The target is a DUF1311 domain-containing protein from Rhizobium, possibly a single domain of it. The binder, a 126-residue nanobody, sits on a mostly helical site that mixes hydrophobic side chains with polar and charged ones.

Target sequence: MRIVILALGIAATISSEAPTAEPDHWQKMYLSCLSADVIVNAHRSCIPPSDLFVAAESECKGSLRLADQEIEMRHALDGAKRLARTEAWRSEVEEYRKRVIAMAVEVQINKRHCP

Starting nanobody: AVQLQASGGGFVQPGGSLRLSCAASGFTANYQYSGWFRQAPGKEREFVSAIHLLFGFTYYADSVKGRFTISRDNSKNTVYLQMNSLRAEDTATYYCARLRLRYYADPESPESYDVWGQGTQVTVSS

The two are predicted to dock like this:
Amino acid sequence: MRIVILALGIAATISSEAPTAEPDHWQKMYLSCLSADVIVNAHRSCIPPSDLFVAAESECKGSLRLADQEIEMRHALDGAKRLARTEAWRSEVEEYRKRVIAMAVEVQINKRHCP
Amino acid sequence: AVQLQASGGGFVQPGGSLRLSCAASGFTANYQYSGWFRQAPGKEREFVSAIHLLFGFTYYADSVKGRFTISRDNSKNTVYLQMNSLRAEDTATYYCARLRLRYYADPESPESYDVWGQGTQVTVSS
């Protein structure tokens, strides 16, 4: 069964709710680290995906630090724009978090038969 | 294991367009990136484009930005590379590849990719 992860409505849901612009380089790296860590561990256990996400945040904090520096550097001369981008970034992370958690739930239900 | 089939290469004049396809079959779970790389005779394999299979984030080599577009059709397990405004320097064998889920992955590095398709030849000549 090929899947499922790639063909799920998660991608379609993401497309309908996605931000208008792609994240910056280190933002993408952070989100990719989060998704990989959560989904790998969802294959290994029935720990609730929200708890897996908290652990992934700790694992991926190096990429987050670089992503935050990228925002600071890009808007160094405009504090209002820097604040606005930081708040937009936090909102974007929450939307991506929902996508990662949904995928982890699908893995746990379909692969591990977690309750 | 996943098997990748690259197709869509051919001969085209400068300024022309081609669309490459990379169809995946077999067990396709647990991959996070699909990438396109190219290699001309006597040169090292170089990064062209990649797409994150969950989020759809795209990556492009500077030499192809604005001319090439990567996309995916998850229902067909296929990734596409639309190549417009082709130039002689784009002549190469094009390879698609997939990168498994892992904590730290560089989608632009060929060494990061676990599975490779057979190449498809793109020749841009007058």

Every structure and outcome below is a computed prediction, and none has been checked at the bench. Numbering is sequential along each chain and follows no antibody scheme. Each mutant is compared with the parent sequence, meaning the best design up to that point.

## Mutant 1: G26->V/H52->N/Y104->F

Given G26->V/H52->N/Y104->F, the nanobody is expected to fall far short of the parent sequence in binding. There is one substitution in each CDR. Beforehand, binder H52 only grazes target S32 and S35, while G26 and Y104 make no consistent contact. The mutant cannot be placed reliably on the target, and the sparse original contacts don't reveal which substitution is responsible.

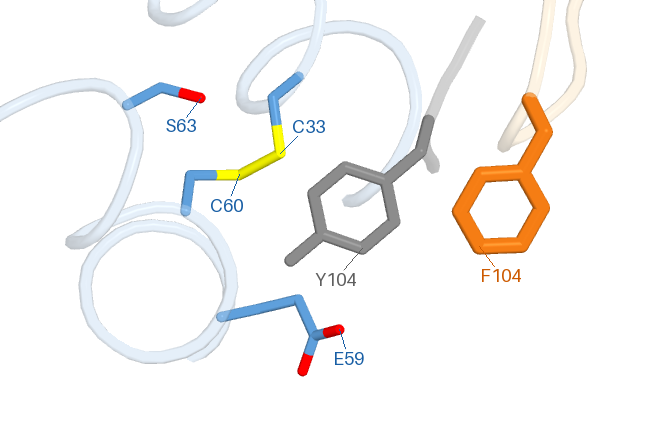
Y104->F near target C33, E59, C60 and S63, with the old side chain gray, the new one orange and target residues blue. Dashes in these pictures mark polar contacts in a single prediction; some don't hold up in repeat predictions, and the text doesn't count them.

## Mutant 2: R102->V

For predicted binding, R102->V is inconsequential. Arginine and valine alike just brush target A36 from this CDR3 position, so the charge and long side chain probably contribute little. The parent sequence keeps R102.

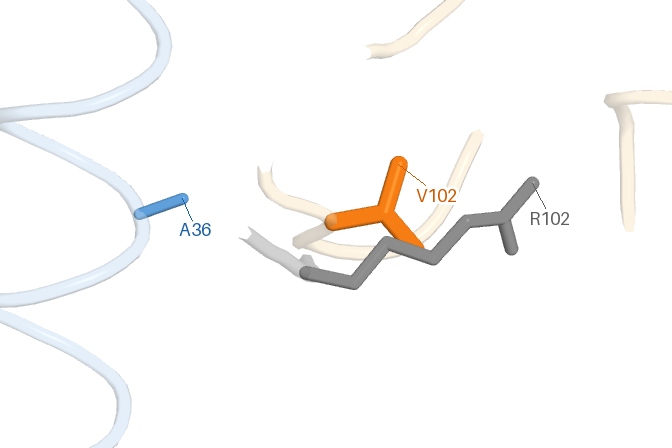
R102->V beside target A36.

## Mutant 3: N30->G

With N30->G, the modelled association seems to deteriorate. In CDR1, N30 lies against target H43 and hydrogen-bonds to it. Glycine has no side chain to do either, and binder L101 also loses contact with target I39. This edge of the interface appears to need a side chain at position 30.

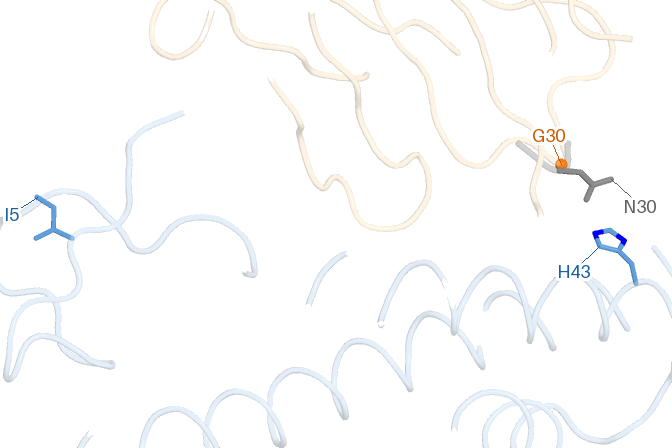
N30->G with target I5 and H43.

## Mutant 4: N30->L

Under N30->L, interaction with the target is predicted to be favored. Leucine gives up the hydrogen bond to target H43 but still rests against it, and binder Y103 gains a hydrogen bond to target D37. Nonpolar contact with the histidine may be worth more than a hydrogen bond that competes with water. This mutant becomes the parent sequence.

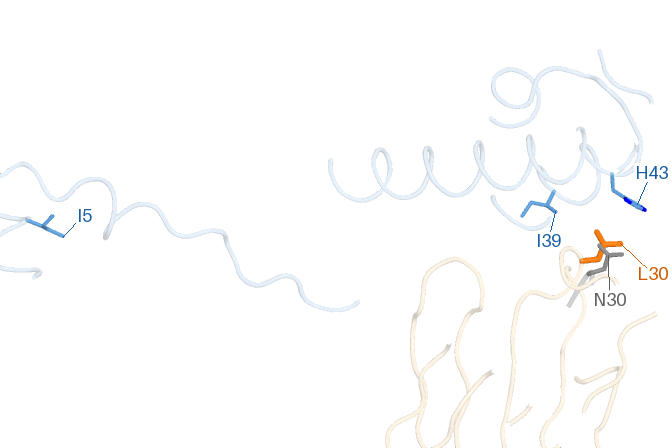
N30->L with target I5, I39 and H43.

## Mutant 5: F57->L

F57->L is a large predicted regression from the parent sequence. In CDR2, the F57 ring nestles among target P23, K28, L31 and Y96. With leucine, no dependable binding mode emerges. Leucine is hydrophobic too, so the inference is that this spot needs the size or flat face of a ring.

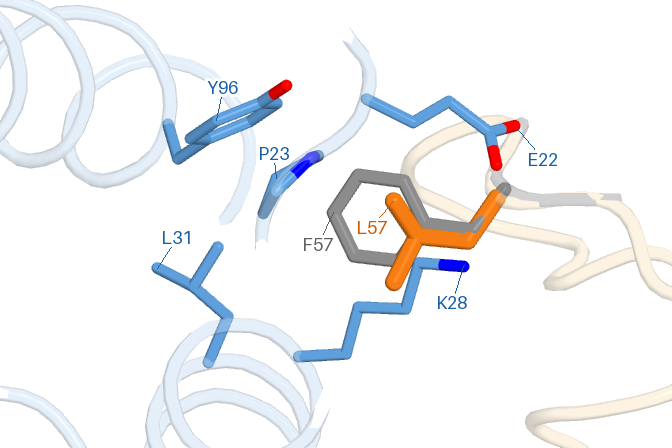
F57->L laid onto the parent's pose, with target E22, P23, K28, L31 and Y96.

## Mutant 6: F57->N

When F57->N is introduced, the computed complex is far weaker, and its geometry is again uncertain. Asparagine is small and polar, probably a poor replacement for a ring lying against target P23, K28, L31 and Y96, all of which offer nonpolar surface.

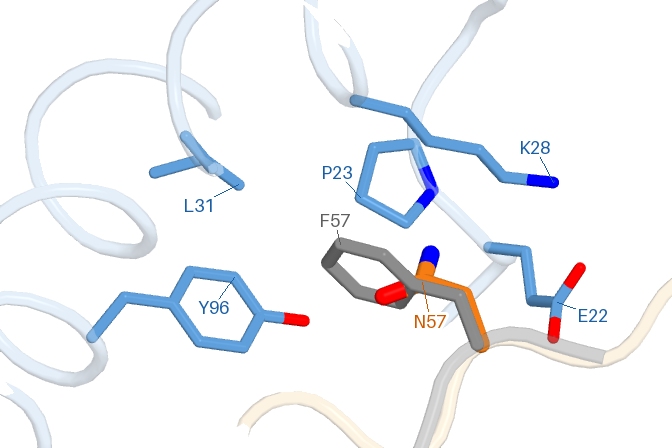
F57->N laid onto the parent's pose, with target E22, P23, K28, L31 and Y96.

## Mutant 7: F57->W

Given F57->W, the nanobody is expected to surpass the parent sequence by a wide margin. Tryptophan keeps the phenylalanine's contacts, extends to target E22 and hydrogen-bonds to target Y96. Its broader ring system and indole NH plausibly account for the gain.

Elsewhere, binder Y104 picks up target M29, while hydrogen bonds from binder Y33 to target S32 and from the binder T58 side chain to target E22 disappear. W57 is carried forward with L30.

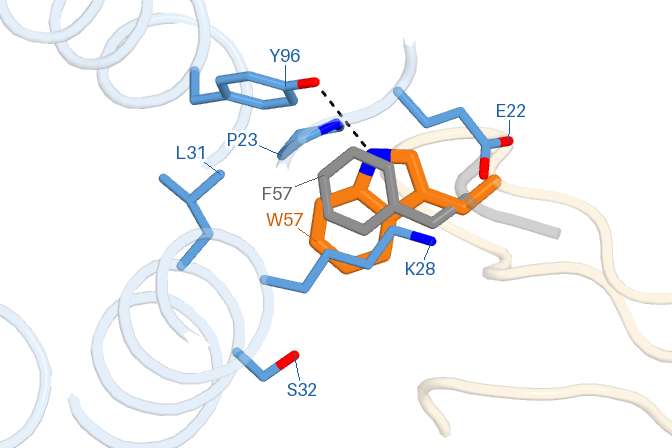
F57->W among target E22, P23, K28, L31, S32 and Y96.

## Mutant 8: L30->F

For predicted binding, L30->F is harmful. Phenylalanine keeps the contact with target H43 and adds I39, but neighboring binder F27 comes off H43. The larger ring may crowd its neighbor, so a contact gained at the mutated position need not be a net gain. Given the glycine and asparagine results, a medium-sized hydrophobic residue seems to fit best.

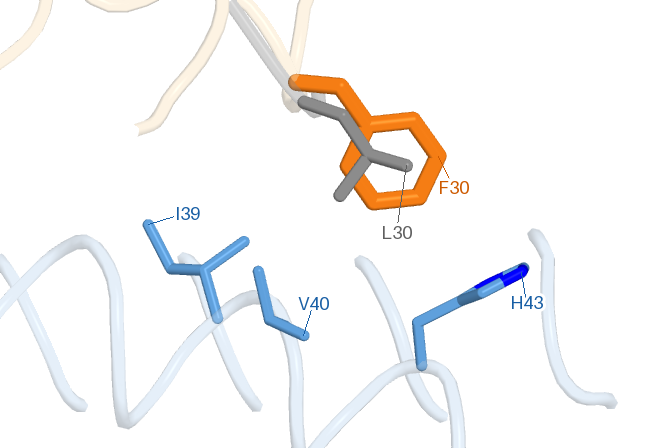
L30->F with target I39, V40 and H43.

## Mutant 9: T58->K

With T58->K, the modelled association seems to hold. This CDR2 residue hydrogen-bonds to target E22 through its backbone, which lysine does just as threonine did. The added positive charge forms no salt bridge with the glutamate, and T58 stays.

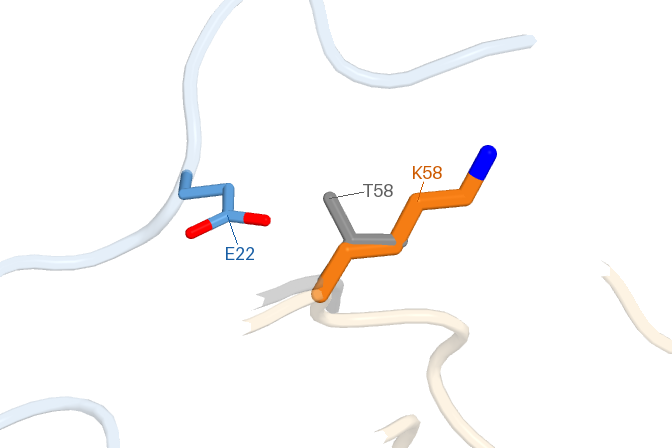
T58->K beside target E22.

## Mutant 10: F27->S/F55->V/A105->P

Under F27->S/F55->V/A105->P, binding is predicted to be strongly disfavored. In CDR1, F27 lies against target H43 and K111, whereas serine only skims K111. In CDR2, F55 spans target L31, S35, Y96 and V100, whereas valine reaches only Y96. Binder L54 shifts from target V100 to Y96, and binder W57 loses its hold on Y96.

In CDR3, proline does touch target M29 and S32, where alanine hardly reached M29. Lost aromatic packing is a likely cause of the drop, though no substitution is isolated here.

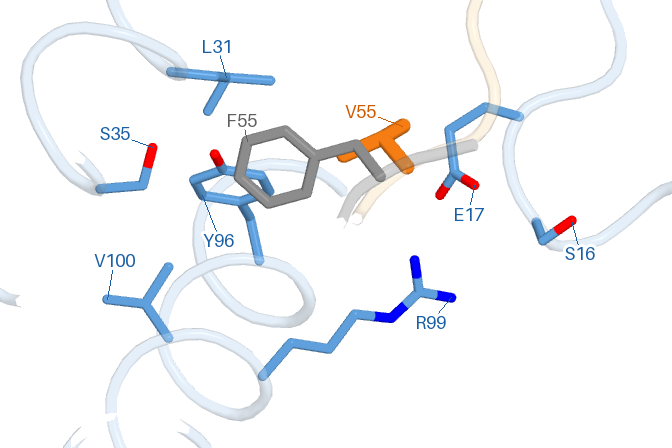
F55->V with target S16, E17, L31, S35, Y96, R99 and V100.

## Mutant 11: L30->G/F55->G/W57->F

L30->G/F55->G/W57->F is a large step back in computed binding. G30 no longer reaches target H43, G55 keeps only faint contact with target Y96 and R99, and F57 retains target P23, K28 and L31 but loses E22 and Y96. Binder F27 and Y103 also lose contacts, and new ones from L54 and T58 apparently don't compensate. Glycine at 30 was already unfavorable alone, and removing the ring at 55 probably adds to the cost, but the shares can't be separated.

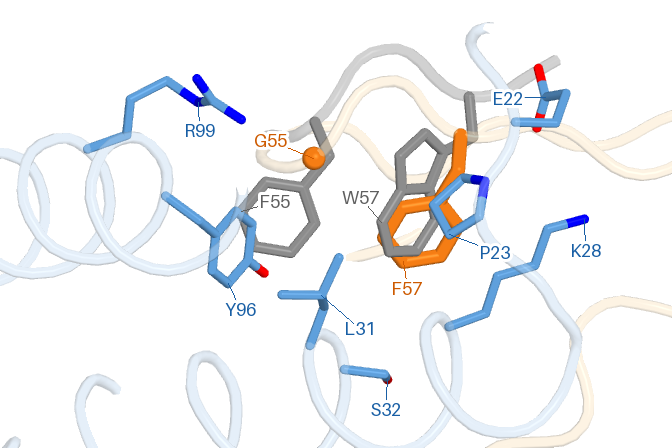
W57->F and F55->G with target E22, P23, K28, L31, S32, Y96 and R99.

## Mutant 12: L101->A

When L101->A is introduced, the predicted complex is weaker. From CDR3, leucine covers target A36, I39 and V40, a hydrophobic patch on one helix. Alanine reaches only A36, and contacts from binder F27 to target H43 and binder Y103 to target C33 go too. A new hydrogen bond from binder Q32 to the backbone of target S32 seems too little to offset this, and the substitution is set aside.

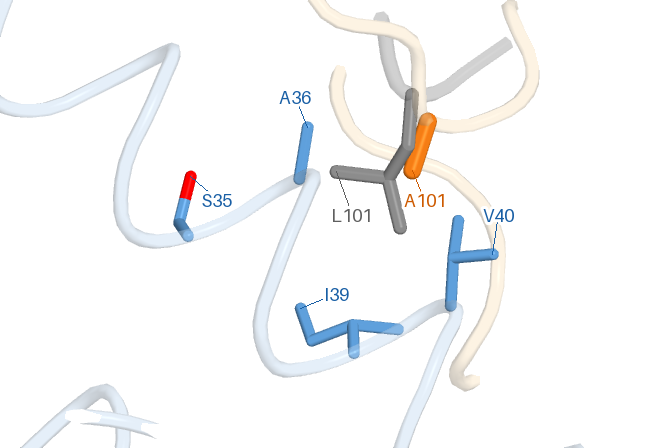
L101->A with target S35, A36, I39 and V40.

## Mutant 13: Y103->R

Given Y103->R, the nanobody is expected to roughly equal the parent sequence. In CDR3, tyrosine lies against target C33, A36, D37 and E59 and hydrogen-bonds to D37. Arginine drops A36 but forms salt bridges with D37 and E59, a natural match for this acidic patch.

Binder F55, Y59 and Y104 gain contacts while F27 and L54 lose some, so the changes may simply cancel. The parent sequence is unchanged.

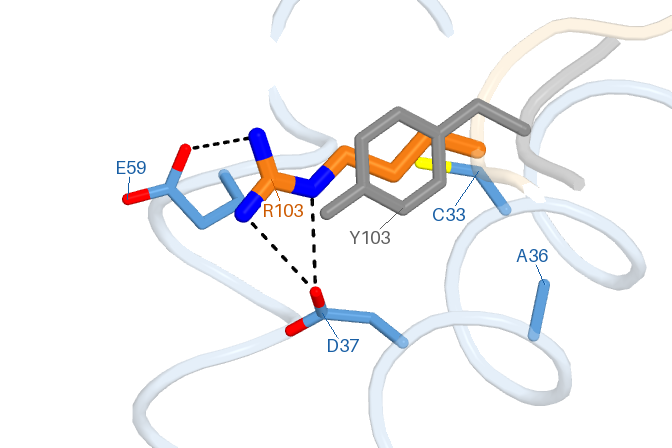
Y103->R with target C33, A36, D37 and E59.

## Mutant 14: Y103->F

For predicted binding, Y103->F is detrimental. Without its hydroxyl, the ring cannot hydrogen-bond to target D37, and it leaves A36, D37 and E59 to lie against target M29 and C33. Since arginine is tolerated here, a polar partner for the acidic patch seems to matter more than aromaticity.

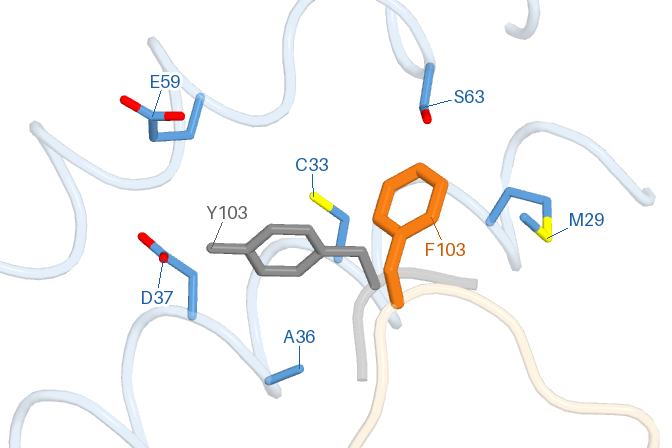
Y103->F with target M29, C33, A36, D37, E59 and S63.

## Mutant 15: L54->W

With L54->W, the modelled association seems to deteriorate sharply. In CDR2, leucine fits against target V100 and M103, and the tryptophan mutant has no trustworthy placement. The indole is probably too bulky for this space, although without a reliable structure that remains a guess.

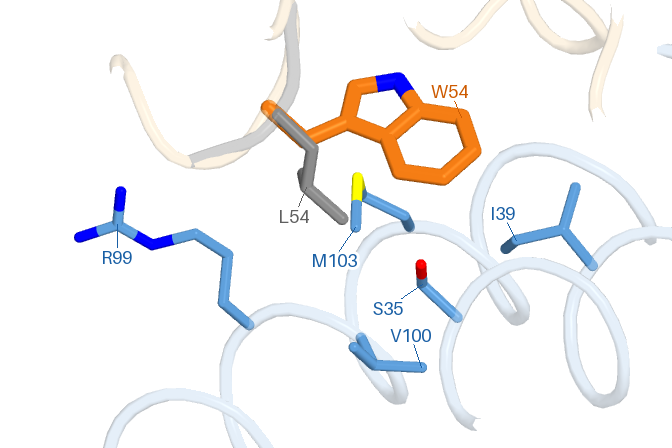
L54->W with target S35, I39, R99, V100 and M103.

## Mutant 16: W57->F/L101->A/Y103->R

Under W57->F/L101->A/Y103->R, interaction with the target is predicted to be favored. F57 keeps target P23, K28, L31 and Y96 but gives up E22 and the hydrogen bond to Y96. A101 retains only target A36, and R103 makes salt bridges to target D37 and E59. Binder L30 now reaches target I39, binder Q32 hydrogen-bonds to both backbone and side chain of target S32, and binder Y104 leaves target M29.

The single mutants would not suggest this result: W57->F undoes a large gain, L101->A hurt and Y103->R was neutral. Perhaps the smaller residue at 101 lets CDR1 settle closer while arginine anchors CDR3, but the contacts don't fully explain it. The credit belongs to the combination, which becomes the parent sequence.

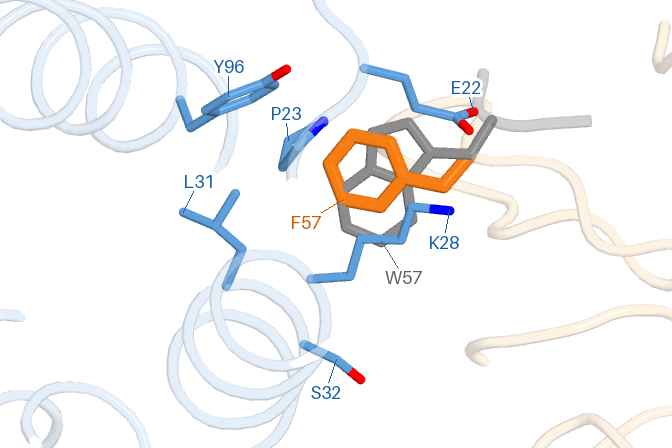
W57->F among target E22, P23, K28, L31, S32 and Y96.

## Mutant 17: L30->N/H52->S/F55->N

L30->N/H52->S/F55->N is a predicted regression from the new parent sequence. N30 keeps target H43 but loses I39, and S52 loses the histidine's marginal contacts. N55 touches target Y96 and hydrogen-bonds to it and to S32, but leaves L31, S35 and V100.

The nanobody also shifts on the target, altering the contacts of binder F27, Q32, L54 and T58. The new hydrogen bonds seem a poor trade for hydrophobic packing, though no one substitution can be blamed.

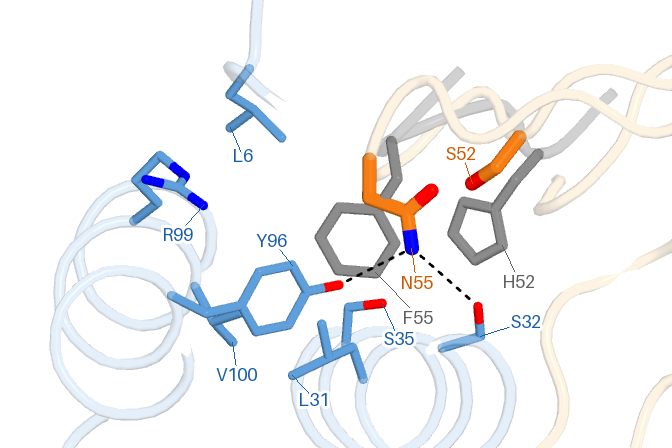
F55->N and H52->S with target L6, L31, S32, S35, Y96, R99 and V100.

## Mutant 18: F57->Q

When F57->Q is introduced, the computed complex is far weaker. A flexible polar side chain replaces the ring among target P23, K28, L31 and Y96, and no convincing bound arrangement remains. As with leucine and asparagine, this suggests that position 57 needs an aromatic residue.

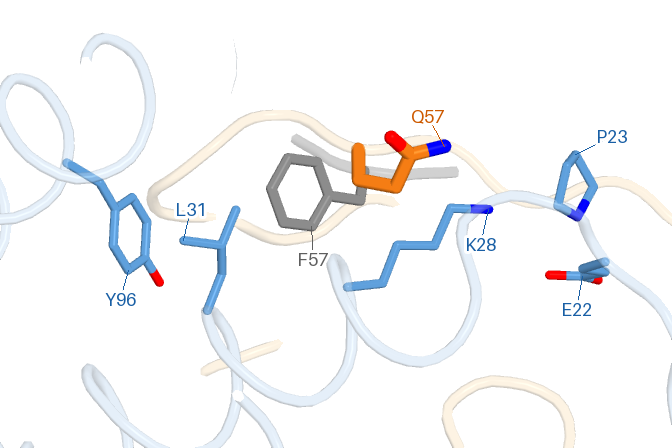
F57->Q with target E22, P23, K28, L31 and Y96.

## The best design and what the target wants

The best design is mutant 16, which differs from the start by N30->L/L101->A/Y103->R. It is predicted to bind far better than the start, and its interface is modelled with confidence.

Final nanobody: AVQLQASGGGFVQPGGSLRLSCAASGFTALYQYSGWFRQAPGKEREFVSAIHLLFGFTYYADSVKGRFTISRDNSKNTVYLQMNSLRAEDTATYYCARLRARRYADPESPESYDVWGQGTQVTVSS

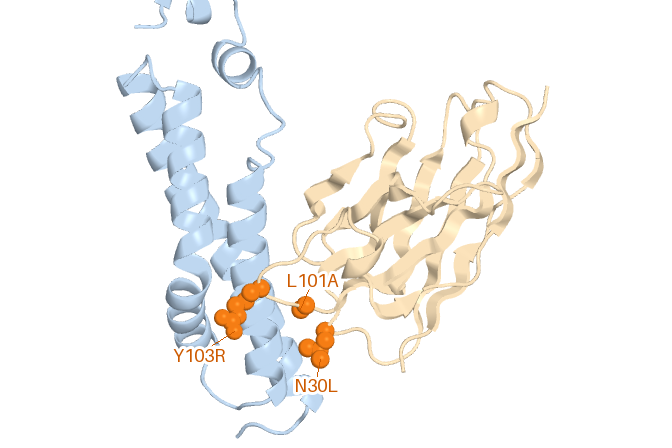
The whole final complex, with the target pale blue, the binder pale orange and side chains that differ from the start as orange spheres.

The predictions favor a hydrophobic core supplied by CDR2. Binder position 57 wants an aromatic ring against target P23, K28, L31 and Y96. Tryptophan wins the direct comparison, although the best design uses phenylalanine. Leucine at 54 suits target V100 and M103. Phenylalanine at 55 covers target L31, S35, Y96 and V100, though the evidence for it comes only from combined substitutions.

Around that core, they favor leucine at binder position 30, against target I39 and H43, and a hydrogen-bond donor or positive charge at 103, facing target D37 and E59. Binder position 101 depends on context: leucine does better alongside W57 and Y103, while alanine works with F57 and R103. Positions 58 and 102 tolerate the substitutions tried.

The predictions argue against non-aromatic residues at 57, extra bulk at 54, glycine or phenylalanine at 30, phenylalanine at 103, and probably small or polar residues at 55. They also favor checking substitutions in combination, since one that costs binding alone can still belong to a better interface.